Mutations in a minibinder against Metallosphaera PurS

The target is PurS from Metallosphaera, a subunit of the purine biosynthesis enzyme phosphoribosylformylglycinamidine synthase.

Target sequence: MYRVELIVINKDGVRDPEGETLKRYVLDPEVPNRISSARVGKFIELLVDASSKEEAERLVAKLAEEKRLYNPIVHKIRVRAERLEDGSS

Starting sequence of the 89-residue binder: GMEEVIEEFIELLKERVSEKKDLYGLSDEDVKKDVEVYYEGFMDIYEKYKDKEDAESKEKFLASIEAVLLVNGQFLSVEEIFRVLRKFQ

Folding the sequences together gives this model.
């Protein structure tokens, strides 16, 4: 069993106005000149039955594309799987 | 029916993505392609449920449409999505 993290963010060249606002008005006043960029996206966590980390990641990336959980015109995704230990969530 | 739900969301998306294109740095072509990806996803859902008239199937159809919109919901607010969905429940 794998915990798979699917992150959907705006791709390079597409502005992220929520990230821009957060950086400009909230973060930069606190830590001037320390943050180069900010992005805000969607986080989708899936518990996946798979035989390997790589299989779990491929399955979720394929599902994200085939079921249109992101739009490649404006988004990119990051997929990361971790094996679940007994009793962890 | 189901066709009306899809048509209403597509028209709303055309309007909202176009209104917000400059905020996201999108061209008119990007707007059209983005809306086309939504349409393709909605039609896949439509094909799954189009011949089913029971209340449970209609509810599953609406929930599936909602899921696509919420993940890609940067162009429609949660309030707009539910306002439309309530019309068809």
């Amino acid at each position: 069993m794998y915990r798979v993290e699917l992150i959907v963010i705006n791709k390079d060249g597409v502005r992220d106005p929520e990230g821009e606002t957060l950086k400009r008005y909230v973060l930069d006043p606190e830590v001037p000149n320390r943050i180069s960029s900010a992005r805000v996206g969607k986080f989708i966590e899936l518990l996946v039955d798979a035989s390997s980390k790589e299989e779990a990641e491929r399955l979720v990336a394929k599902l994200a594309e085939e079921k249109r959980l992101y739009n490649p015109i404006v988004h990119k995704i990051r997929v990361r799987a971790e094996r679940l230990e007994d009793g962890s969530s | 029916g189901m066709e009306e739900v899809i048509e209403e969301f597509i028209e709303l998306l055309k309007e909202r993505v176009s209104e917000k294109k400059d905020l996201y740095g999108l061209s008119d072509e990007d707007v059209k392609k983005d809306v086309e990806v939504y349409y393709e996803g909605f039609m896949d859902i439509y094909e799954k449920y189009k011949d089913k008239e029971d209340a449970e199937s209609k509810e599953k159809f609406l929930a599936s449409i909602e899921a696509v919109l919420l993940v890609n919901g940067q162009f429609l607010s949660v309030e707009e999505i539910f306002r439309v969905l309530r019309k068809f429940q």

The site spans the target's Gly13 to Pro17 and Glu66 to His75, stretches that are largely loop, along with the strand residues Val8, Asn10, Lys42 and Ile44. Every structure and every change in binding described here is computed, and none is confirmed by measurement. Each step mutates the binder, starting from the best design so far, and is judged against that design.

Step 1. The mutations are tyrosine 24 to tryptophan, glutamate 40 to isoleucine and valine 71 to leucine. The starting design has no reliable placement on the target, so the old residues have no assignable contacts. Carrying these mutations, the binder is probably weaker. Its placement is also uncertain, leaving no contacts to explain the result, and the starting design stays.

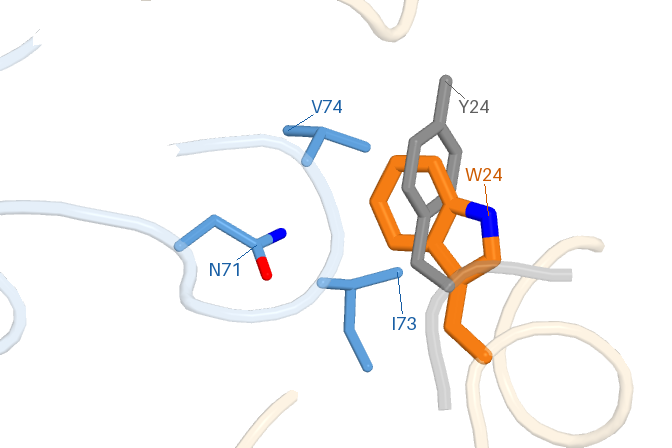
Tyrosine 24 to tryptophan near target Asn71, Ile73 and Val74, with the old binder laid onto the new pose, the old side chain gray, the new one orange and target residues blue. Here and below, any dashes link polar atoms that lie close in one sampled model; the text follows the consensus of the predictions, so the two can differ.

Step 2. Leucine 23 goes to aspartate, aspartate 34 to isoleucine and valine 71 to isoleucine, again with no known prior contacts. This variant behaves in the model as a greatly improved binder and becomes the best design so far. A definite pose appears. Asp23 lies against the target's Pro17, Ile34 meets target Ile73 and makes a backbone hydrogen bond to target Asn71, and Ile71 nestles against target Ile44 and Leu69. Matching nonpolar surfaces plausibly helps, though no mutation can be credited alone.

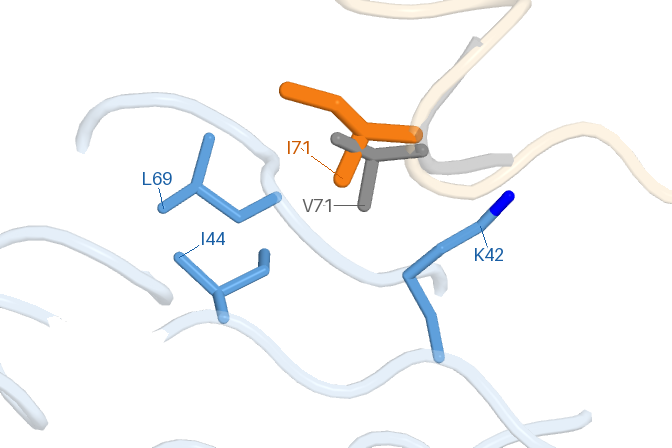
Valine 71 to isoleucine, with target Lys42, Ile44 and Leu69.

Step 3. Aspartate 22 goes to valine, tyrosine 24 to tryptophan and glutamate 40 to tyrosine. Asp22 and Tyr24 make backbone hydrogen bonds to target Arg15, Tyr24 also covers target Val14 and Pro17, and Glu40 forms a salt bridge with target Arg68. The variant is predicted to be far less able to bind. The pose dissolves, perhaps because a charge pair is lost while the fit around target Arg15 is disturbed.

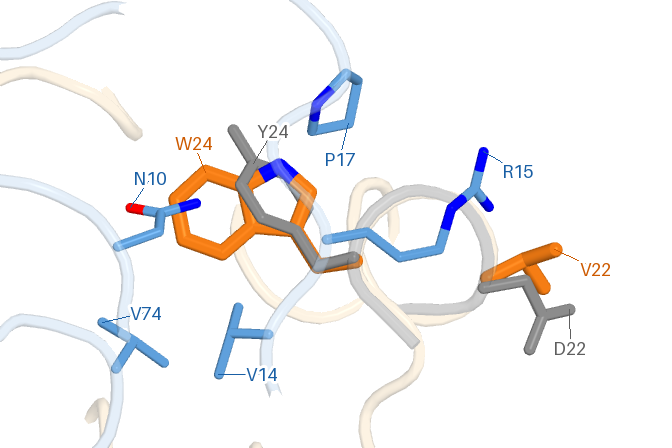
Tyrosine 24 to tryptophan and aspartate 22 to valine, with target Val14, Arg15 and Pro17.

Step 4. Glycine 25 goes to leucine, isoleucine 34 to methionine and leucine 70 to tyrosine. Gly25 grazes target Arg15, Ile34 holds target Asn71 and Ile73, and Leu70 makes a backbone hydrogen bond to target Lys42. In predicted binding, the set is likely a setback. The backbone bonds survive, Leu25 leans on target Arg15 and Met34 reaches target Val74, while the binder's Asp23 trades target Pro17 for Arg15. These contacts do not explain the decline.

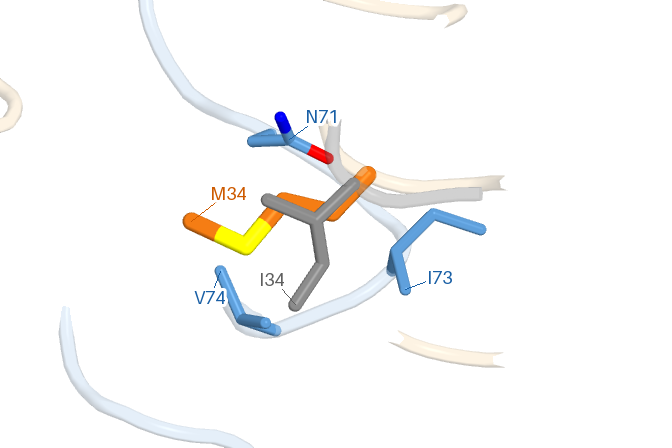
Isoleucine 34 to methionine, with target Asn71, Ile73 and Val74.

Step 5. Leucine 26 goes to serine, tyrosine 38 to isoleucine and leucine 70 to phenylalanine. The old residues touch target Val14, Asn71 and Lys42, respectively. The binder is expected to attach much less firmly, and it has no dependable pose. Serine offers little nonpolar surface and isoleucine lacks tyrosine's reach, so lost packing is a possible cause.

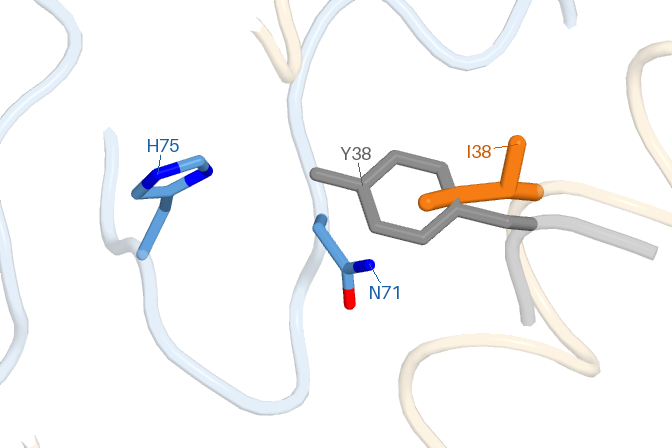
Tyrosine 38 to isoleucine, with target Asn71 and His75.

Step 6. Tyrosine 24 goes to glutamine, isoleucine 34 to methionine and tyrosine 38 to asparagine. Tyr24 lies along target Val14, Arg15 and Pro17, Ile34 meets target Asn71 and Ile73, and Tyr38 rests on target Asn71. The computed verdict is sharply reduced binding, with no settled placement. Met34 is compatible with a pose in step 4, so suspicion falls on replacing the broad aromatic rings with small polar amides.

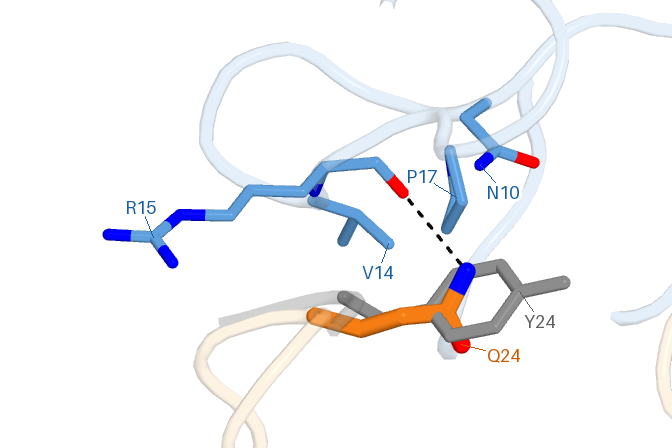
Tyrosine 24 to glutamine, with target Val14, Arg15 and Pro17.

Step 7. Valine 37 goes to lysine, aspartate 44 to asparagine and isoleucine 71 to alanine. Val37 touches target Asn71 and Ile73, Asp44 pairs with target Arg68, and Ile71 contacts target Ile44 and Leu69. With these mutations, the binder is probably much weaker. Lys37 brings positive charge close to target Arg68, Asn44 loses the salt bridge, and Ala71 no longer reaches target Ile44. Repulsion and thinner hydrophobic packing could both contribute.

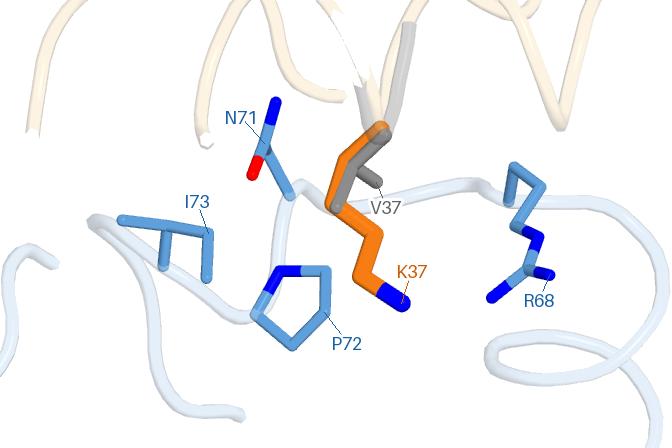
Valine 37 to lysine, with target Arg68, Asn71, Pro72 and Ile73.

Step 8. Leucine 70 goes to glutamate, asparagine 72 to aspartate and glutamine 74 to alanine. Leu70 has its backbone bond to target Lys42. Asn72 hydrogen bonds to the backbone of target Arg68 and sits against target Leu69 and Tyr70, while Gln74 hydrogen bonds to target Asn10 and His75. The variant is modelled as a compromised binder. The new residues only brush the target, and the lost hydrogen bonds are a likely reason. Unlike asparagine, an aspartate side chain cannot donate to a backbone carbonyl.

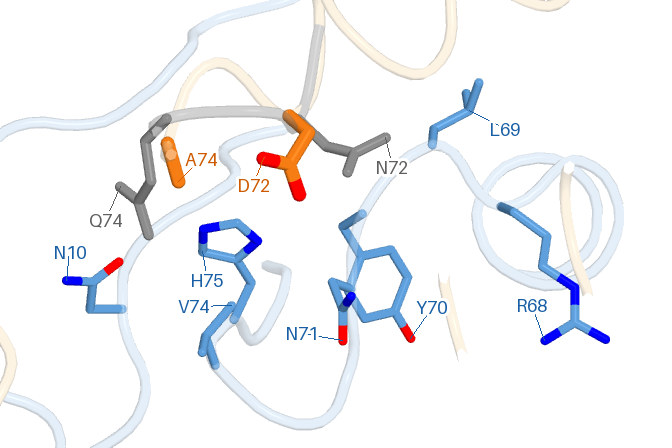
Asparagine 72 to aspartate and glutamine 74 to alanine, with target Asn10, Arg68, Tyr70 and His75.

Step 9. The only mutation is aspartate 44 to asparagine, at a residue that forms a salt bridge with target Arg68. The variant is predicted to be about as able to bind as before and is not carried forward. Asn44 just skims target Glu66 and Arg68, and the binder's Tyr38 loses contact with target Asn71. This salt bridge seems dispensable, perhaps because the binder's Glu40 also serves that arginine. The drop in step 7 therefore probably involves its other mutations.

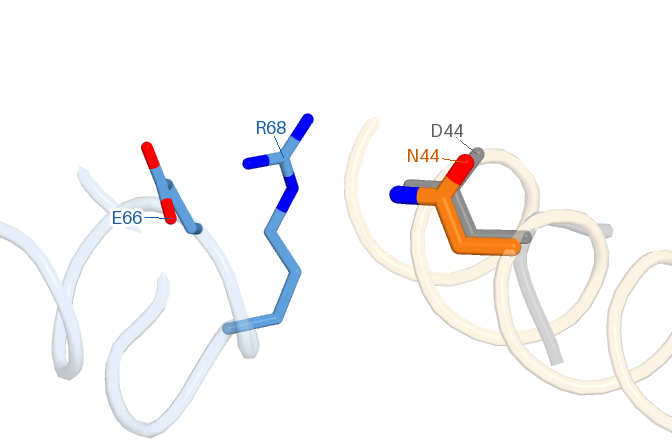
Aspartate 44 to asparagine, with target Glu66 and Arg68.

Step 10. Valine 37 goes to methionine, glycine 41 to tyrosine and glutamine 74 to asparagine. Val37 touches target Asn71 and Ile73, Gly41 grazes target Arg68, and Gln74 bonds to target Asn10 and His75. The model suggests a setback for binding. Met37 exchanges target Ile73 for Pro72, Tyr41 presses against target Arg68, and Asn74 keeps only the bond to target His75. Crowding at the arginine is possible, but the contacts do not settle the cause.

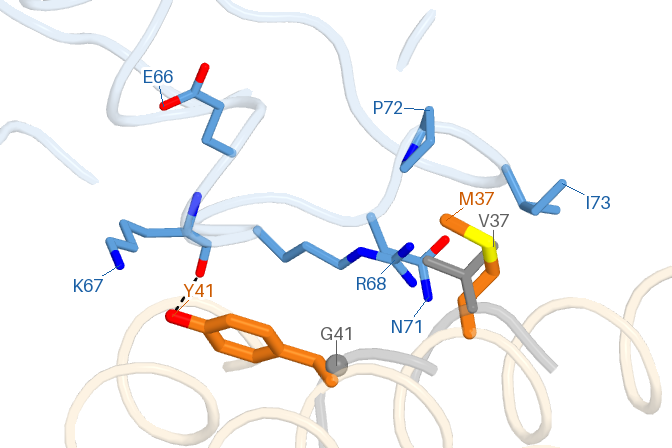
Valine 37 to methionine and glycine 41 to tyrosine, with target Arg68, Asn71, Pro72 and Ile73.

Step 11. Valine 37 goes to alanine, aspartate 44 to proline and phenylalanine 75 to valine. Val37 meets target Asn71 and Ile73, Asp44 pairs with target Arg68, and Phe75 covers target Val74. The binder is expected to attach far less firmly, and its placement becomes uncertain. Since the charge at 44 appears expendable, likelier causes are proline distorting the second helix and the smaller side chains giving up packing.

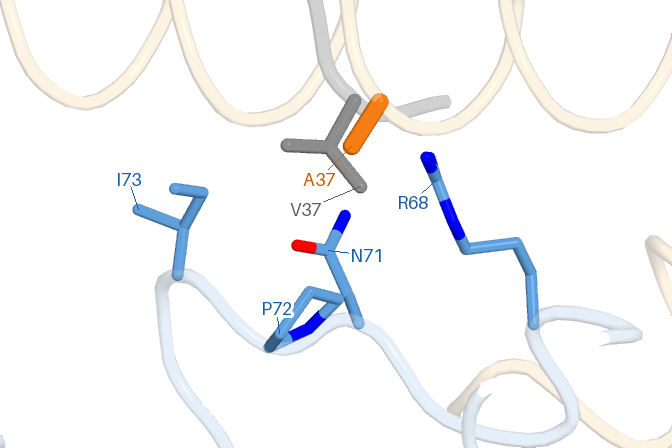
Valine 37 to alanine, with target Arg68, Asn71, Pro72 and Ile73.

Step 12. Aspartate 22 goes to isoleucine, tyrosine 24 to valine and valine 37 to alanine. Asp22 and Tyr24 hold the target's Val14 to Pro17 stretch, and Val37 touches target Asn71 and Ile73. The predicted verdict is greatly reduced binding, without a trustworthy pose. Beta-branched residues may disturb the backbone geometry that bonds to target Arg15, and valine cannot cover what a ring does.

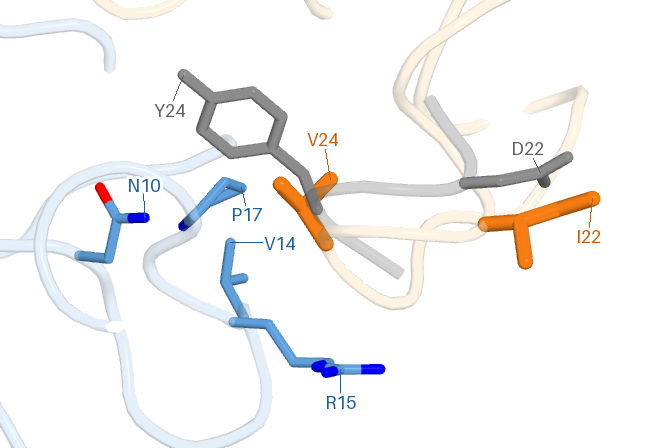
Tyrosine 24 to valine and aspartate 22 to isoleucine, with target Val14, Arg15 and Pro17.

Step 13. Isoleucine 34 goes to alanine, glutamine 74 to threonine and phenylalanine 88 to tyrosine. Ile34 holds target Asn71 and Ile73, Gln74 bonds to target Asn10 and His75, and Phe88 has no lasting target contact. Carrying these mutations, the binder is probably stronger, and it becomes the best design so far. Ala34 keeps the old contacts, Thr74 bonds only to target His75, and Tyr88 stays off the interface. The binder's Leu26 gains target Val74, but so it does in step 4, and the source of the improvement is unclear.

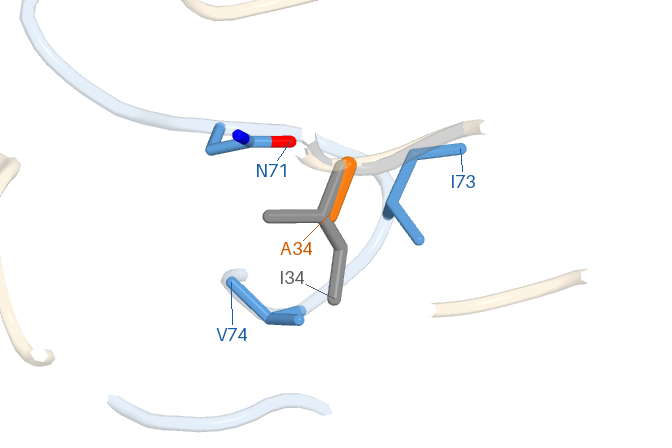
Isoleucine 34 to alanine, with target Asn71, Ile73 and Val74.

Step 14. Valine 37 goes to leucine, glutamate 40 to lysine and isoleucine 71 to glutamate. Val37 now touches target Asn71, Glu40 pairs with target Arg68, and Ile71 sits on target Ile44 and Leu69. This variant behaves in the model as a severely compromised binder with no reliable pose. Reversing the charge beside the arginine and putting a carboxylate on a hydrophobic patch are both plausible causes.

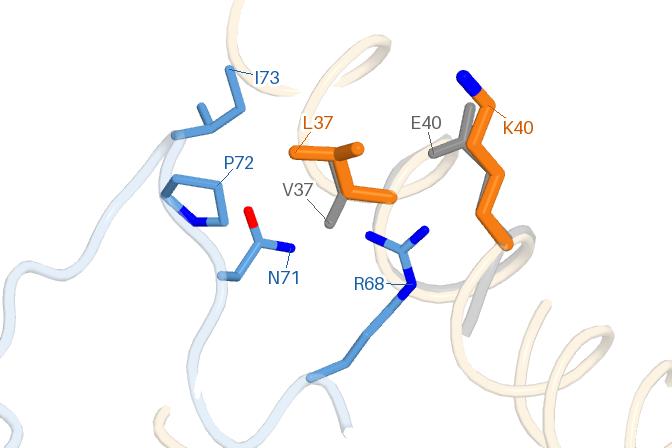
Valine 37 to leucine and glutamate 40 to lysine, with target Arg68, Asn71, Pro72 and Ile73.

Step 15. The only mutation is valine 37 to aspartate, at a residue resting on target Asn71. It is predicted to leave the binder better able to bind, giving a new best design so far. Asp37 keeps that contact, adds target Pro72 and forms a salt bridge with target Arg68. At target Lys42, the binder's Ile71 gains contact while its Leu70 loses the backbone bond. The gain belongs to this mutation and probably reflects charge pairing, consistent with the poor showing of the Lys37 variant.

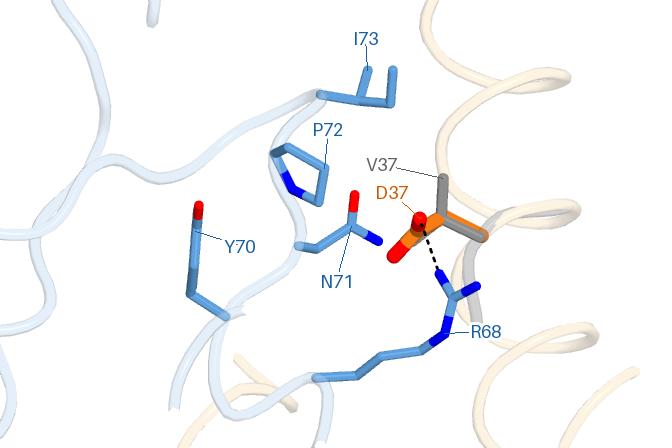
Valine 37 to aspartate, with target Arg68, Asn71 and Pro72.

Step 16. Tyrosine 38 goes to threonine, isoleucine 71 to tryptophan and asparagine 72 to tryptophan. Tyr38 touches target Asn71, Ile71 fits against target Lys42, Ile44 and Leu69, and Asn72 holds target Tyr70 and the Arg68 backbone. The set is likely a major setback for predicted binding. No definite pose remains, possibly because adjacent tryptophans overfill a close-fitting part of the interface.

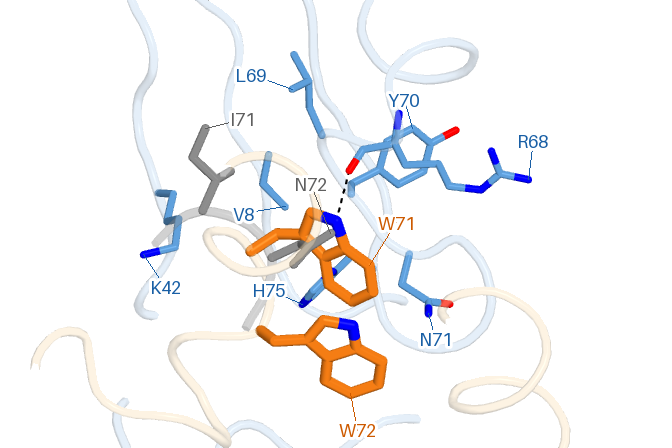
Isoleucine 71 to tryptophan and asparagine 72 to tryptophan, with target Lys42, Arg68, Leu69 and Tyr70.

Step 17. Glycine 25 goes to tyrosine, lysine 33 to arginine and leucine 70 to glycine. Gly25 brushes target Gly13 and Arg15, Lys33 lies on target Ile73, and Leu70 grazes target Lys42. The binder is expected to attach much less firmly. Tyr25 meets target Arg15, Arg33 keeps target Ile73, and Gly70 makes a backbone bond to target Lys42. The binder's Asp23 takes over from Asp22 at target Arg15, and its Tyr38 and Ile71 lose some packing. With gains and losses mixed, the cause may instead be a strained loop or a helix loosened by glycine.

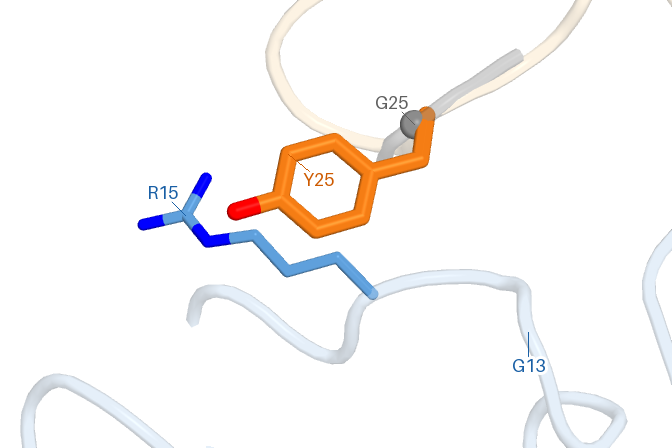
Glycine 25 to tyrosine, with target Gly13 and Arg15.

Step 18. Aspartate 37 goes to valine, isoleucine 71 to valine and threonine 74 to serine. Asp37 engages target Arg68, Asn71 and Pro72, Ile71 touches target Lys42, Ile44 and Leu69, and Thr74 bonds to target His75. The computed verdict is reduced binding. Val37 retains only target Asn71, Val71 loses target Lys42, and Ser74 keeps its hydrogen bond. Undoing the charge pair from step 15 probably accounts for some of the decline.

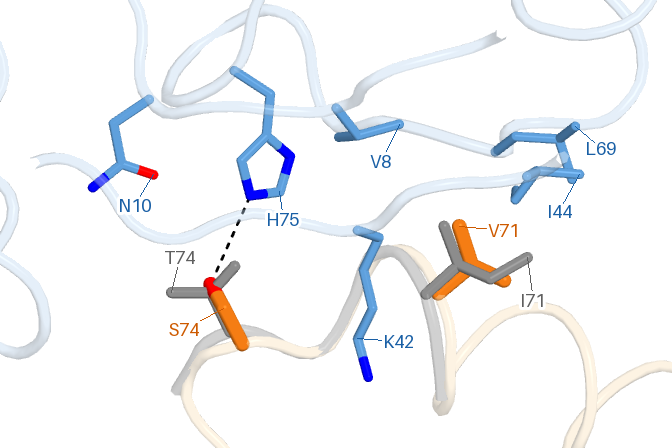
Isoleucine 71 to valine and threonine 74 to serine, with target Lys42, Ile44, Leu69 and His75.

Step 19. Aspartate 23 goes to tryptophan, aspartate 37 to tyrosine and threonine 74 to serine. Asp23 touches target Pro17, Asp37 engages target Arg68, Asn71 and Pro72, and Thr74 bonds to target His75. With these mutations, the binder is probably far weaker. Trp23 and Tyr37 keep the same neighbors, but the salt bridge is gone, Ser74 loses steady contact, and the binder's Ile71 leaves target Lys42 and Ile44. Beyond the lost charge, the added bulk may shift the binder off that patch.

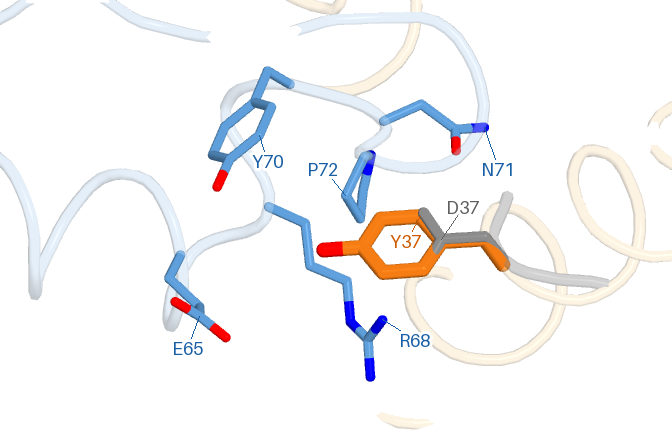
Aspartate 37 to tyrosine, with target Arg68, Asn71 and Pro72.

The best design overall comes from step 15. It carries Asp23, Ala34, Asp37, Ile71, Thr74 and Tyr88, has a confidently modelled interface, and is predicted to bind far better than the start.

Final sequence: GMEEVIEEFIELLKERVSEKKDDYGLSDEDVKKAVEDYYEGFMDIYEKYKDKEDAESKEKFLASIEAVLLINGTFLSVEEIFRVLRKYQ

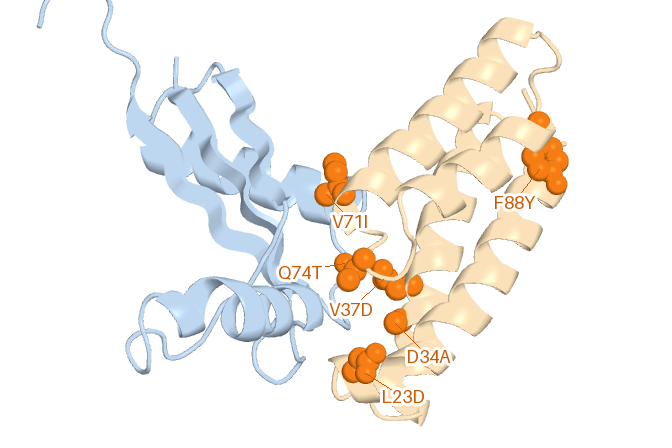
The final complex, with the target pale blue, the binder pale orange and side chains that differ from the start as orange spheres.

The predictions favor negative charge facing the target's Arg68. Aspartate at binder position 37 has the most direct support, and Glu40 is worth keeping, whereas Asp44 can become asparagine at little predicted cost.

The remaining preferences rest on grouped mutations and are less certain. The models favor a medium-sized hydrophobic residue, isoleucine here, at binder position 71 against target Ile44 and Leu69. Beside it, they favor Asn72 bonding to the target's Arg68 backbone and Thr74 bonding to target His75. Binder Asp22 and Tyr24 hold target Arg15 through backbone bonds, with the tyrosine covering target Val14 and Pro17. Binder Leu26 and Phe75 supply nonpolar cover for target Val74, and Tyr38 rests on target Asn71. Alanine suffices at binder position 34, whose hydrogen bond needs only the backbone.

The predictions disfavor variants with lysine at binder position 37 or 40, bulky replacements for Gly25, proline in the second helix, a tiny, charged or oversized residue at 71, or a substitute for Tyr24 or Tyr38. Larger side chains that merely add contact bring no predicted gain in the combinations tried.